# Nanobody variants against the copper chaperone PCu(A)C

The target was PCu(A)C, a copper chaperone from Photobacterium damselae. The site comprised several strands and adjoining loops, where prolines and histidines lay among polar side chains and accessible backbone.

Target sequence: MKQLVAFFLMLLSSSTWSSQAEHIFVENAWMPIAPTNSTVRAVYLSIQNNSDHLAKLTKVHSPNSQAIELHTHQHQDGMMKMRKLDYITIPANGKITLKPHGDHLMLFDFHTTDNFPITLEFADGSHITTTVKQTK

Starting nanobody (VHH): QLQLVESGGGLVQPGGSLRLSCEASGFKVSSVYMAWYRQAPGKQRELVAFILVTGSTFYADSVKGRFTISRDNAKNTVYLQMNSLRPEDTAIYYCAKNDYGSAGRRKTYWGKGTPVTVSS

Backbone model:
């Protein structure tokens, strides 16, 4: 009787699930220096996923930018071209690094000279917000 | 009909305080991304403070520790408490509702603004 009640309670508690963002840690979000008139800017960062399940970064936004796209550099016909991604996968118990000449965030219509927030949204609708440091 | 009505601006001496209010109608402030922006003469509009749906807050570096964004869901109102005001805080302050589409493209609904002047 107690064993069946314990199993039933464990099964009920197993319906409690954590979001993708809950196990995400964002590190070293930064924006490189650009010409004074540039309104299209790149952001780089690292994302650590401490969950046993993969996470998918699907959307990024900021109150300081009109739009943010996930981009990668792709070699095509001997040329390096940027290509928009629909998502970036962060492996279970893994880490990814968005870096120059690799995957990056592309910010459109960006105007502030201050540090600023970005919000990362994952495939399950969960989100995390981090501050981007502008490099001088 | 969606409306944002700012109030509480005025003339204040350096070191003084003001509390701005943004009364919203046509939507719930608790369900959306709300922000305060400001625009000084001859400058572009810039973010001051931002509150997430979760209630977490972010501030521009120039106002951290001096300004506080908050909301009262029962009154459907967002506030900006501004302390230790400086002349460089002089601007028109705008309440904003930020919507983000499936691609993360921002659409902003603006209030009319409330002027704040910090001068001796």

All structures and effects on binding were computed rather than measured. Numbering runs sequentially along each chain, without an antibody scheme. Each variant was made from the best design so far, called the reference, and ranked against it.

## The CDR loops around target H61 and P63

The first variant combined Y33N in CDR1 with G101K in CDR3. Binder Y33 had rested against target H61, while the backbone of G101 had hydrogen bonded to target K59. The pair was predicted to be very damaging. No reliable binding mode emerged. Losing the aromatic ring or the glycine's flexibility could have been responsible, but the changes were not separated.

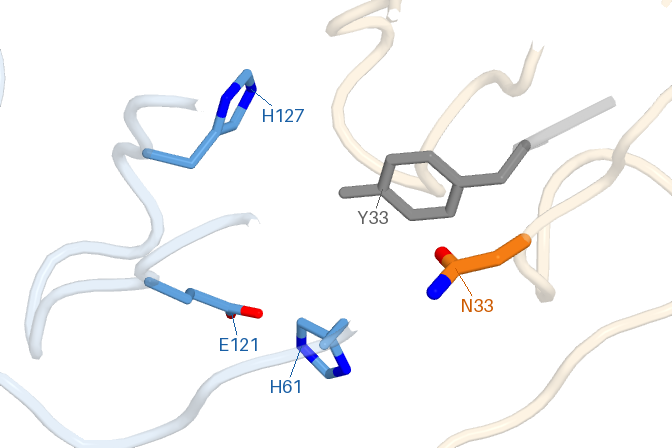
Y33N near target H61, E121 and H127, with the old side chain in gray, the new one in orange and target residues in blue. These views use one predicted model apiece and draw its polar contacts as dashes; the description keeps to bonds found in a majority of the models.

Y100F removed the hydroxyl from a CDR3 tyrosine that lay against target H61 and S62. This variant was expected to be a much weaker binder. It could not be placed on the target with confidence, and the starting contacts did not explain why the hydroxyl mattered so much.

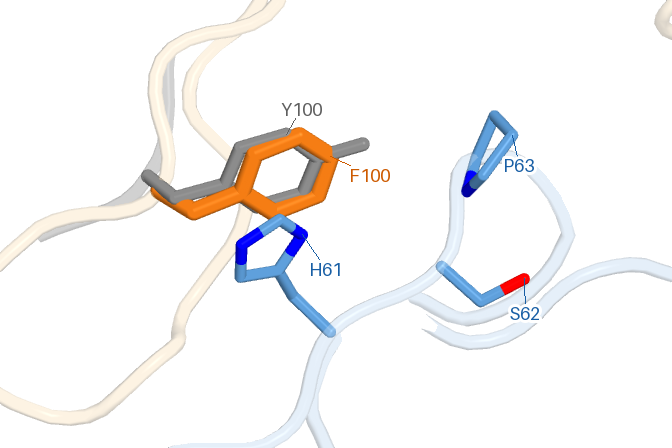
Y100F beside target H61, S62 and P63.

In CDR2, F50L replaced a ring that touched target P63 and P117. The change was predicted to be advantageous, and the variant became the reference. Leucine kept the contact with P63. A smaller, more flexible hydrophobic group may have let the surrounding surface settle better against the prolines.

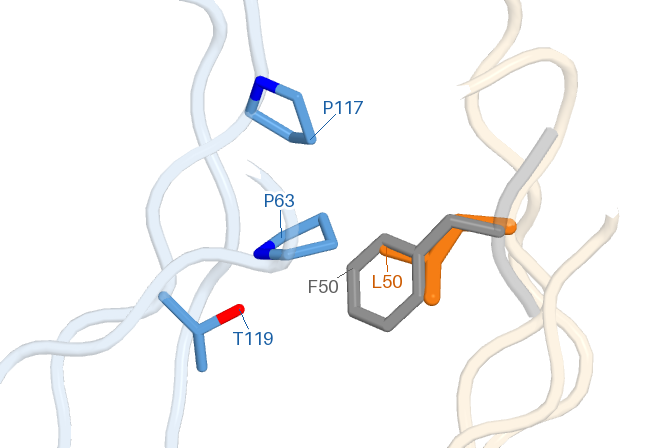
F50L with target P63, P117 and T119.

S102Y put an aromatic ring on a CDR3 position that had only grazed target K59. A much weaker binder was expected. With no dependable complex to inspect, crowding of the loop was a plausible but unconfirmed cause.

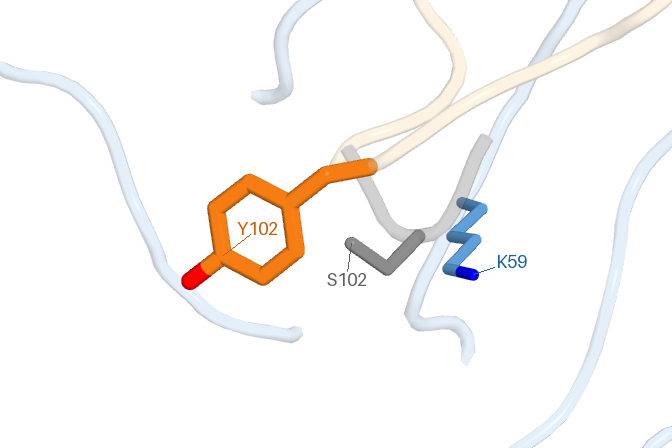
S102Y next to target K59.

## The target P117 patch and the loops across from it

Y33S and F58M came together. Binder Y33 had contacted target H61, and F58 in CDR2 had covered target F116, P117 and T131. The combination was predicted to be severely damaging, and it yielded no convincing bound structure. Both changes removed aromatic surface, so neither could be blamed alone.

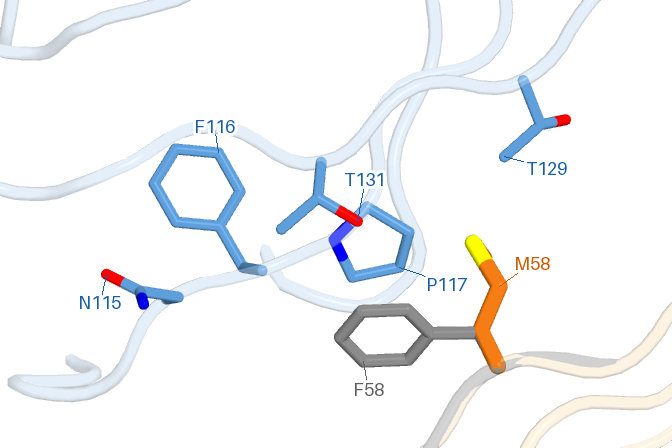
F58M laid onto the earlier design's pose, near target F116, P117 and T131.

F58Y added a hydroxyl to that same ring over target F116, P117 and T131. The variant was expected to be a weaker binder. Tyrosine retained only P117, and binder L52 lost its packing against target T129. Perhaps the hydroxyl fitted poorly at the ring's tip and displaced CDR2.

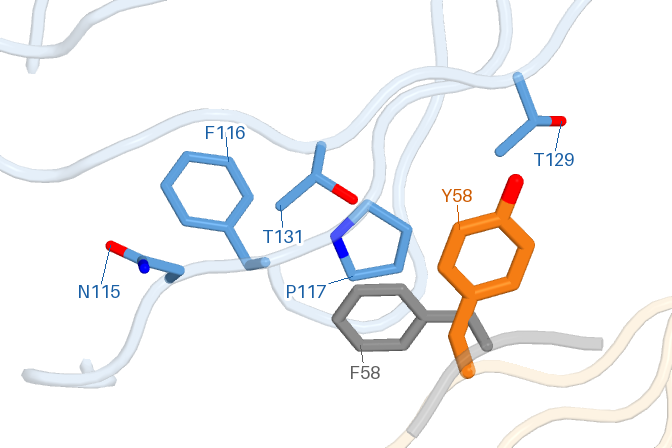
F58Y among target F116, P117, T129 and T131.

Back in CDR3, S102W replaced the serine at the edge of target K59 with tryptophan. This was predicted to be highly damaging. As with tyrosine, no trustworthy placement was found, suggesting that a lightly contacting position can still lack room for a large ring.

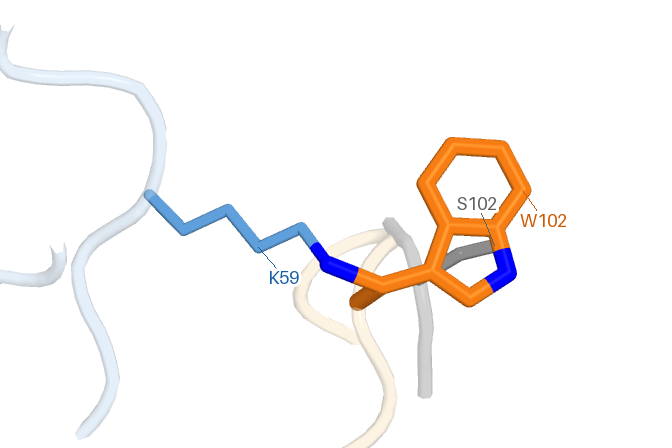
S102W beside target K59.

F58W enlarged the binder ring lying on target F116, P117 and T131. A stronger binder was expected, and the change joined F50L in the reference. Tryptophan packed against target N115, F116 and P117 and hydrogen bonded to T131, although binder L52 again lost its packing on target T129. The indole's broad face and NH donor probably suited this mixed hydrophobic and polar patch well enough to cover that loss.

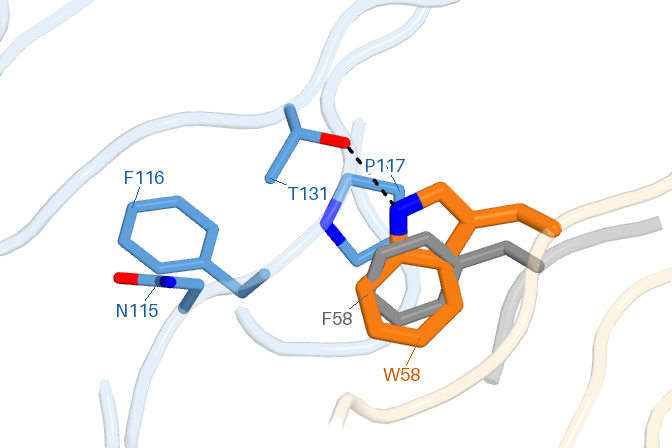
F58W with target N115, F116, P117 and T131.

## The target backbone and the H127 edge

Y100F was tested on this reference, where the binder tyrosine touched target H61 and S62 and also hydrogen bonded to the S62 backbone. The change was predicted to be damaging. Phenylalanine preserved the packing but lost the hydrogen bond, which pointed to a useful role for the hydroxyl.

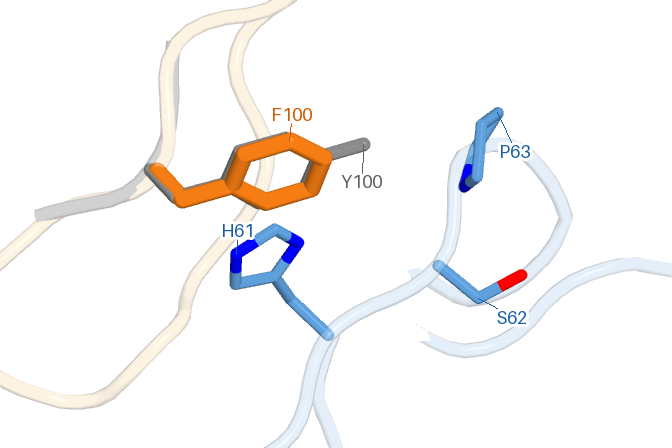
Y100F near target H61, S62 and P63.

T54S removed a methyl group from a CDR2 residue resting on target H127. It was predicted to be tolerated, with essentially no change in rank, and the reference kept threonine. Serine only brushed H127, so close packing there probably contributed little.

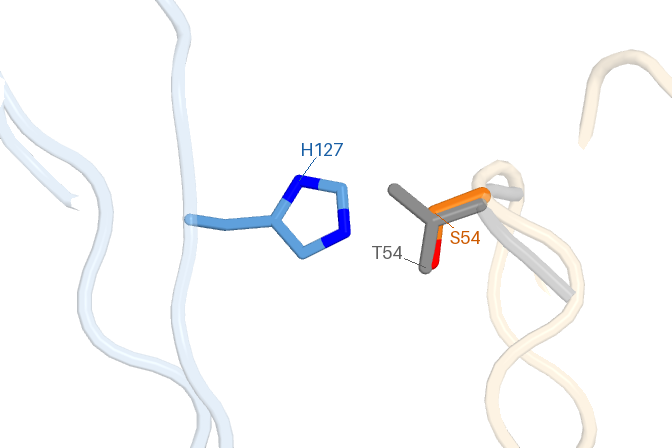
T54S next to target H127.

The next variant paired L52T in CDR2 with A103G in CDR3. Binder L52 had made marginal contact with target T119, H127 and T129, as had A103 with target K59. Together the changes were predicted to be advantageous, and both were carried forward.

T52 just reached target T129, while G103 formed a backbone-to-backbone hydrogen bond with target I68. The bond to target K59 also shifted from the backbone of binder G101 to that of Y100. Glycine may have let the loop align with the target strand, and threonine may have removed underused hydrophobic surface, but neither change was tested alone.

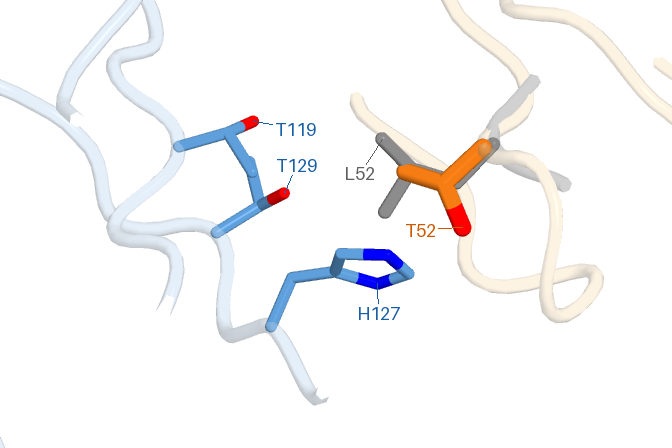
L52T with target T119, H127 and T129.

W58Q exchanged the binder's indole, which covered target F116 and P117 and bonded to T131, for an amide. The variant was expected to be a far weaker binder. Its position on the target was uncertain. Glutamine can also donate a hydrogen bond, so that ability was apparently insufficient without the ring.

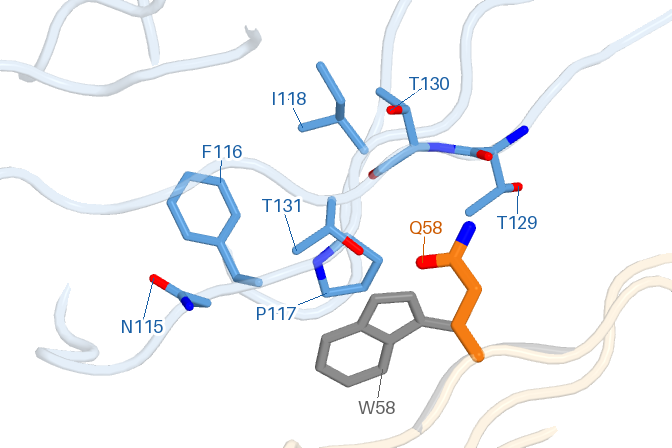
W58Q laid onto the earlier design's pose, beside target N115, F116, P117 and T131.

## CDR3 and its neighbors along target K59 to I68

Y100F was then made in the loop carrying G103. Here the binder tyrosine lay against target H61 and S62, with its backbone bonded to target K59. A weaker binder was expected. Phenylalanine touched target H61, S62 and P63, and the K59 bond moved back to binder G101. The hydroxyl may have helped position the loop, although it had no evident hydrogen bond to the target in this reference.

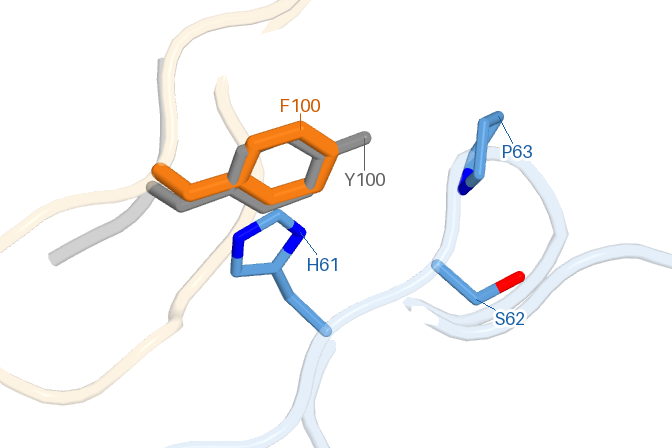
Y100F alongside target H61, S62 and P63.

R106H altered a CDR3 arginine that packed against target P63 and Q66, hydrogen bonded to the target S65 backbone, and used its own backbone to bond with Q66. The change was predicted to be strongly damaging. Histidine nevertheless kept all those contacts, while framework Y37 of the binder lost its hydrogen bond to the target P63 backbone. That suggested a shift in seating, though the contacts did not fully explain so large a penalty.

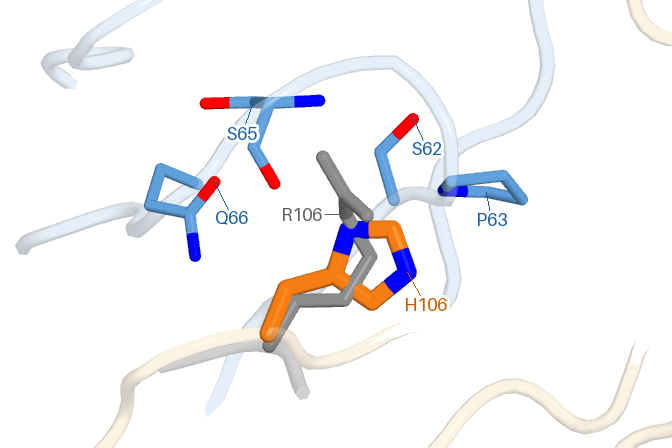
R106H with target S62, P63, S65 and Q66.

L50F was combined with Y100S. Binder L50 now touched target P63 and P117, and Y100 engaged target K59, H61 and S62. This variant was expected to be a much weaker binder, and no credible complex was obtained. It reversed an earlier favorable change and removed the tyrosine ring, so both changes could have contributed.

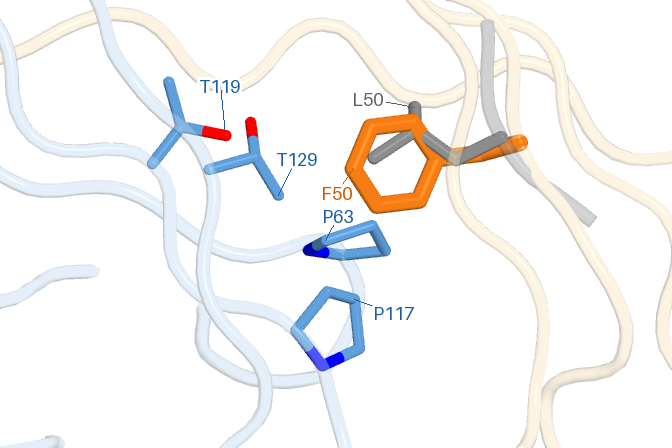
L50F near target P63, P117, T119 and T129.

Y33H and Y100T replaced both binder tyrosines that contacted target H61. Y33 had also reached target T119, and Y100 target K59 and S62. The pair was predicted to be very damaging. The binding mode was unresolved, possibly because the smaller residues covered H61 poorly, and their separate effects remained unknown.

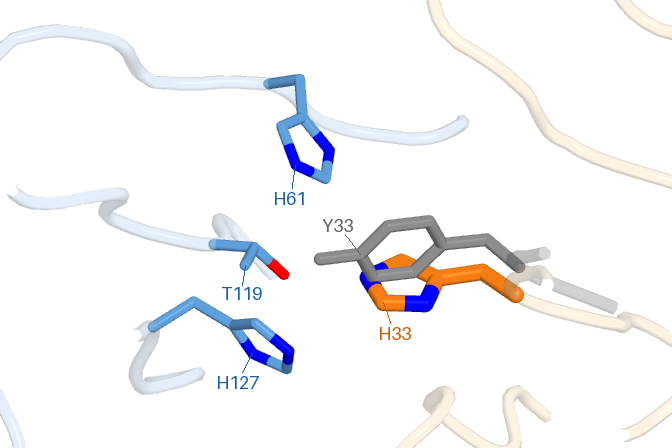
Y33H beside target H61, T119 and H127.

Y33Q came with G104Q. Binder Y33 had rested on target H61 and T119, while G104 in CDR3 had skimmed target K59 to H61 and Q66 to I68. A far weaker binder was expected. No well-defined complex resulted. A side chain at binder position 104 might have crowded those strands, but losing the Y33 ring was an equally plausible cause.

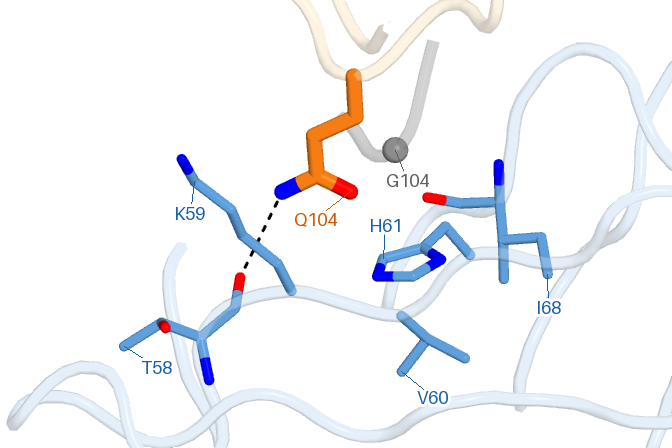
G104Q among target K59, V60, H61 and I68.

Y100E introduced a negative charge where the binder tyrosine had packed against target H61 and S62 and bonded through its backbone to K59. It was predicted to be severely damaging.

Glutamate formed a salt bridge with target K59 but gave up the tyrosine's contacts, and the surroundings rearranged. Binder N98 met target P63, and binder R105 paired with the binder's own D109. Binder R106 gained target H61 while losing P63 and its bond to S65, and binder Y37 lost its bond to the P63 backbone. The new charge pair apparently could not replace the ring's support of this region.

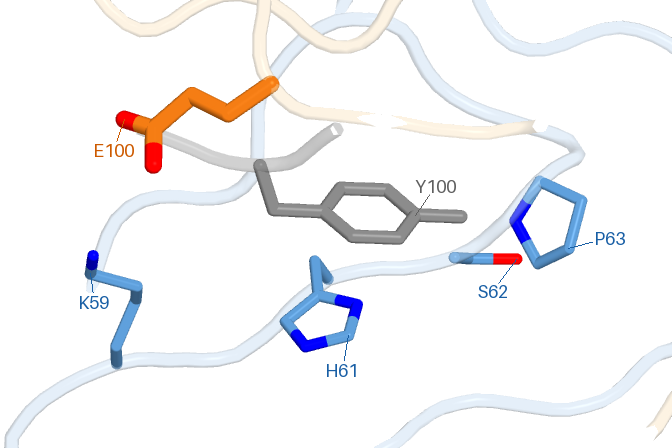
Y100E with target K59, H61, S62 and P63.

## The interface as a whole

The best design of the series carried F50L, L52T, F58W and A103G, and was expected to be a much stronger binder than the start. Its interface was modelled with confidence.

Final sequence: QLQLVESGGGLVQPGGSLRLSCEASGFKVSSVYMAWYRQAPGKQRELVALITVTGSTWYADSVKGRFTISRDNAKNTVYLQMNSLRPEDTAIYYCAKNDYGSGGRRKTYWGKGTPVTVSS

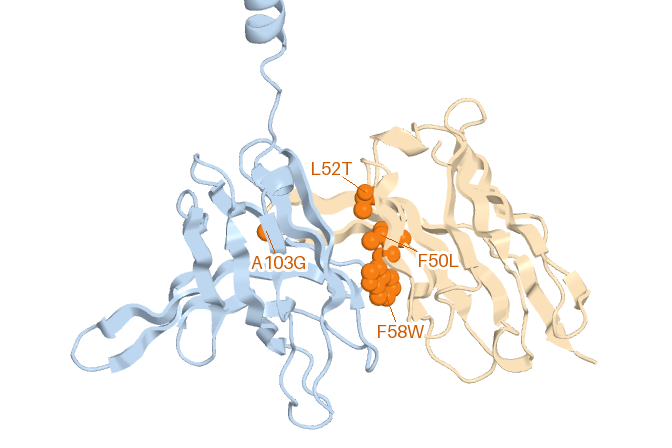
The final complex, with the target in pale blue, the binder in pale orange and side chains that differ from the start as orange spheres.

The predictions favored aromatic side chains at binder positions 58 and 100. Tryptophan did best at 58, covering target F116 and P117 while hydrogen bonding to T131. At 100, against target H61 and S62, tyrosine outranked phenylalanine in every background tested. Binder Y33 also looked worth keeping, although it was only ever changed alongside another residue.

Around target P63, the preferred binder had leucine at 50 and arginine at 106, with framework L47 adding packing and Y37 bonding to the target backbone. Glycine at 103, bonded to target I68, was favored together with threonine at 52. Position 54 accepted either threonine or serine.

The predictions argued against large rings at binder position 102, histidine at 106, tyrosine or glutamine at 58, and trading Y100 for a salt bridge. Overall, they favored well-fitted hydrophobic groups over the target's prolines, tyrosines around its H61, and a CDR3 able to hydrogen bond along its backbone.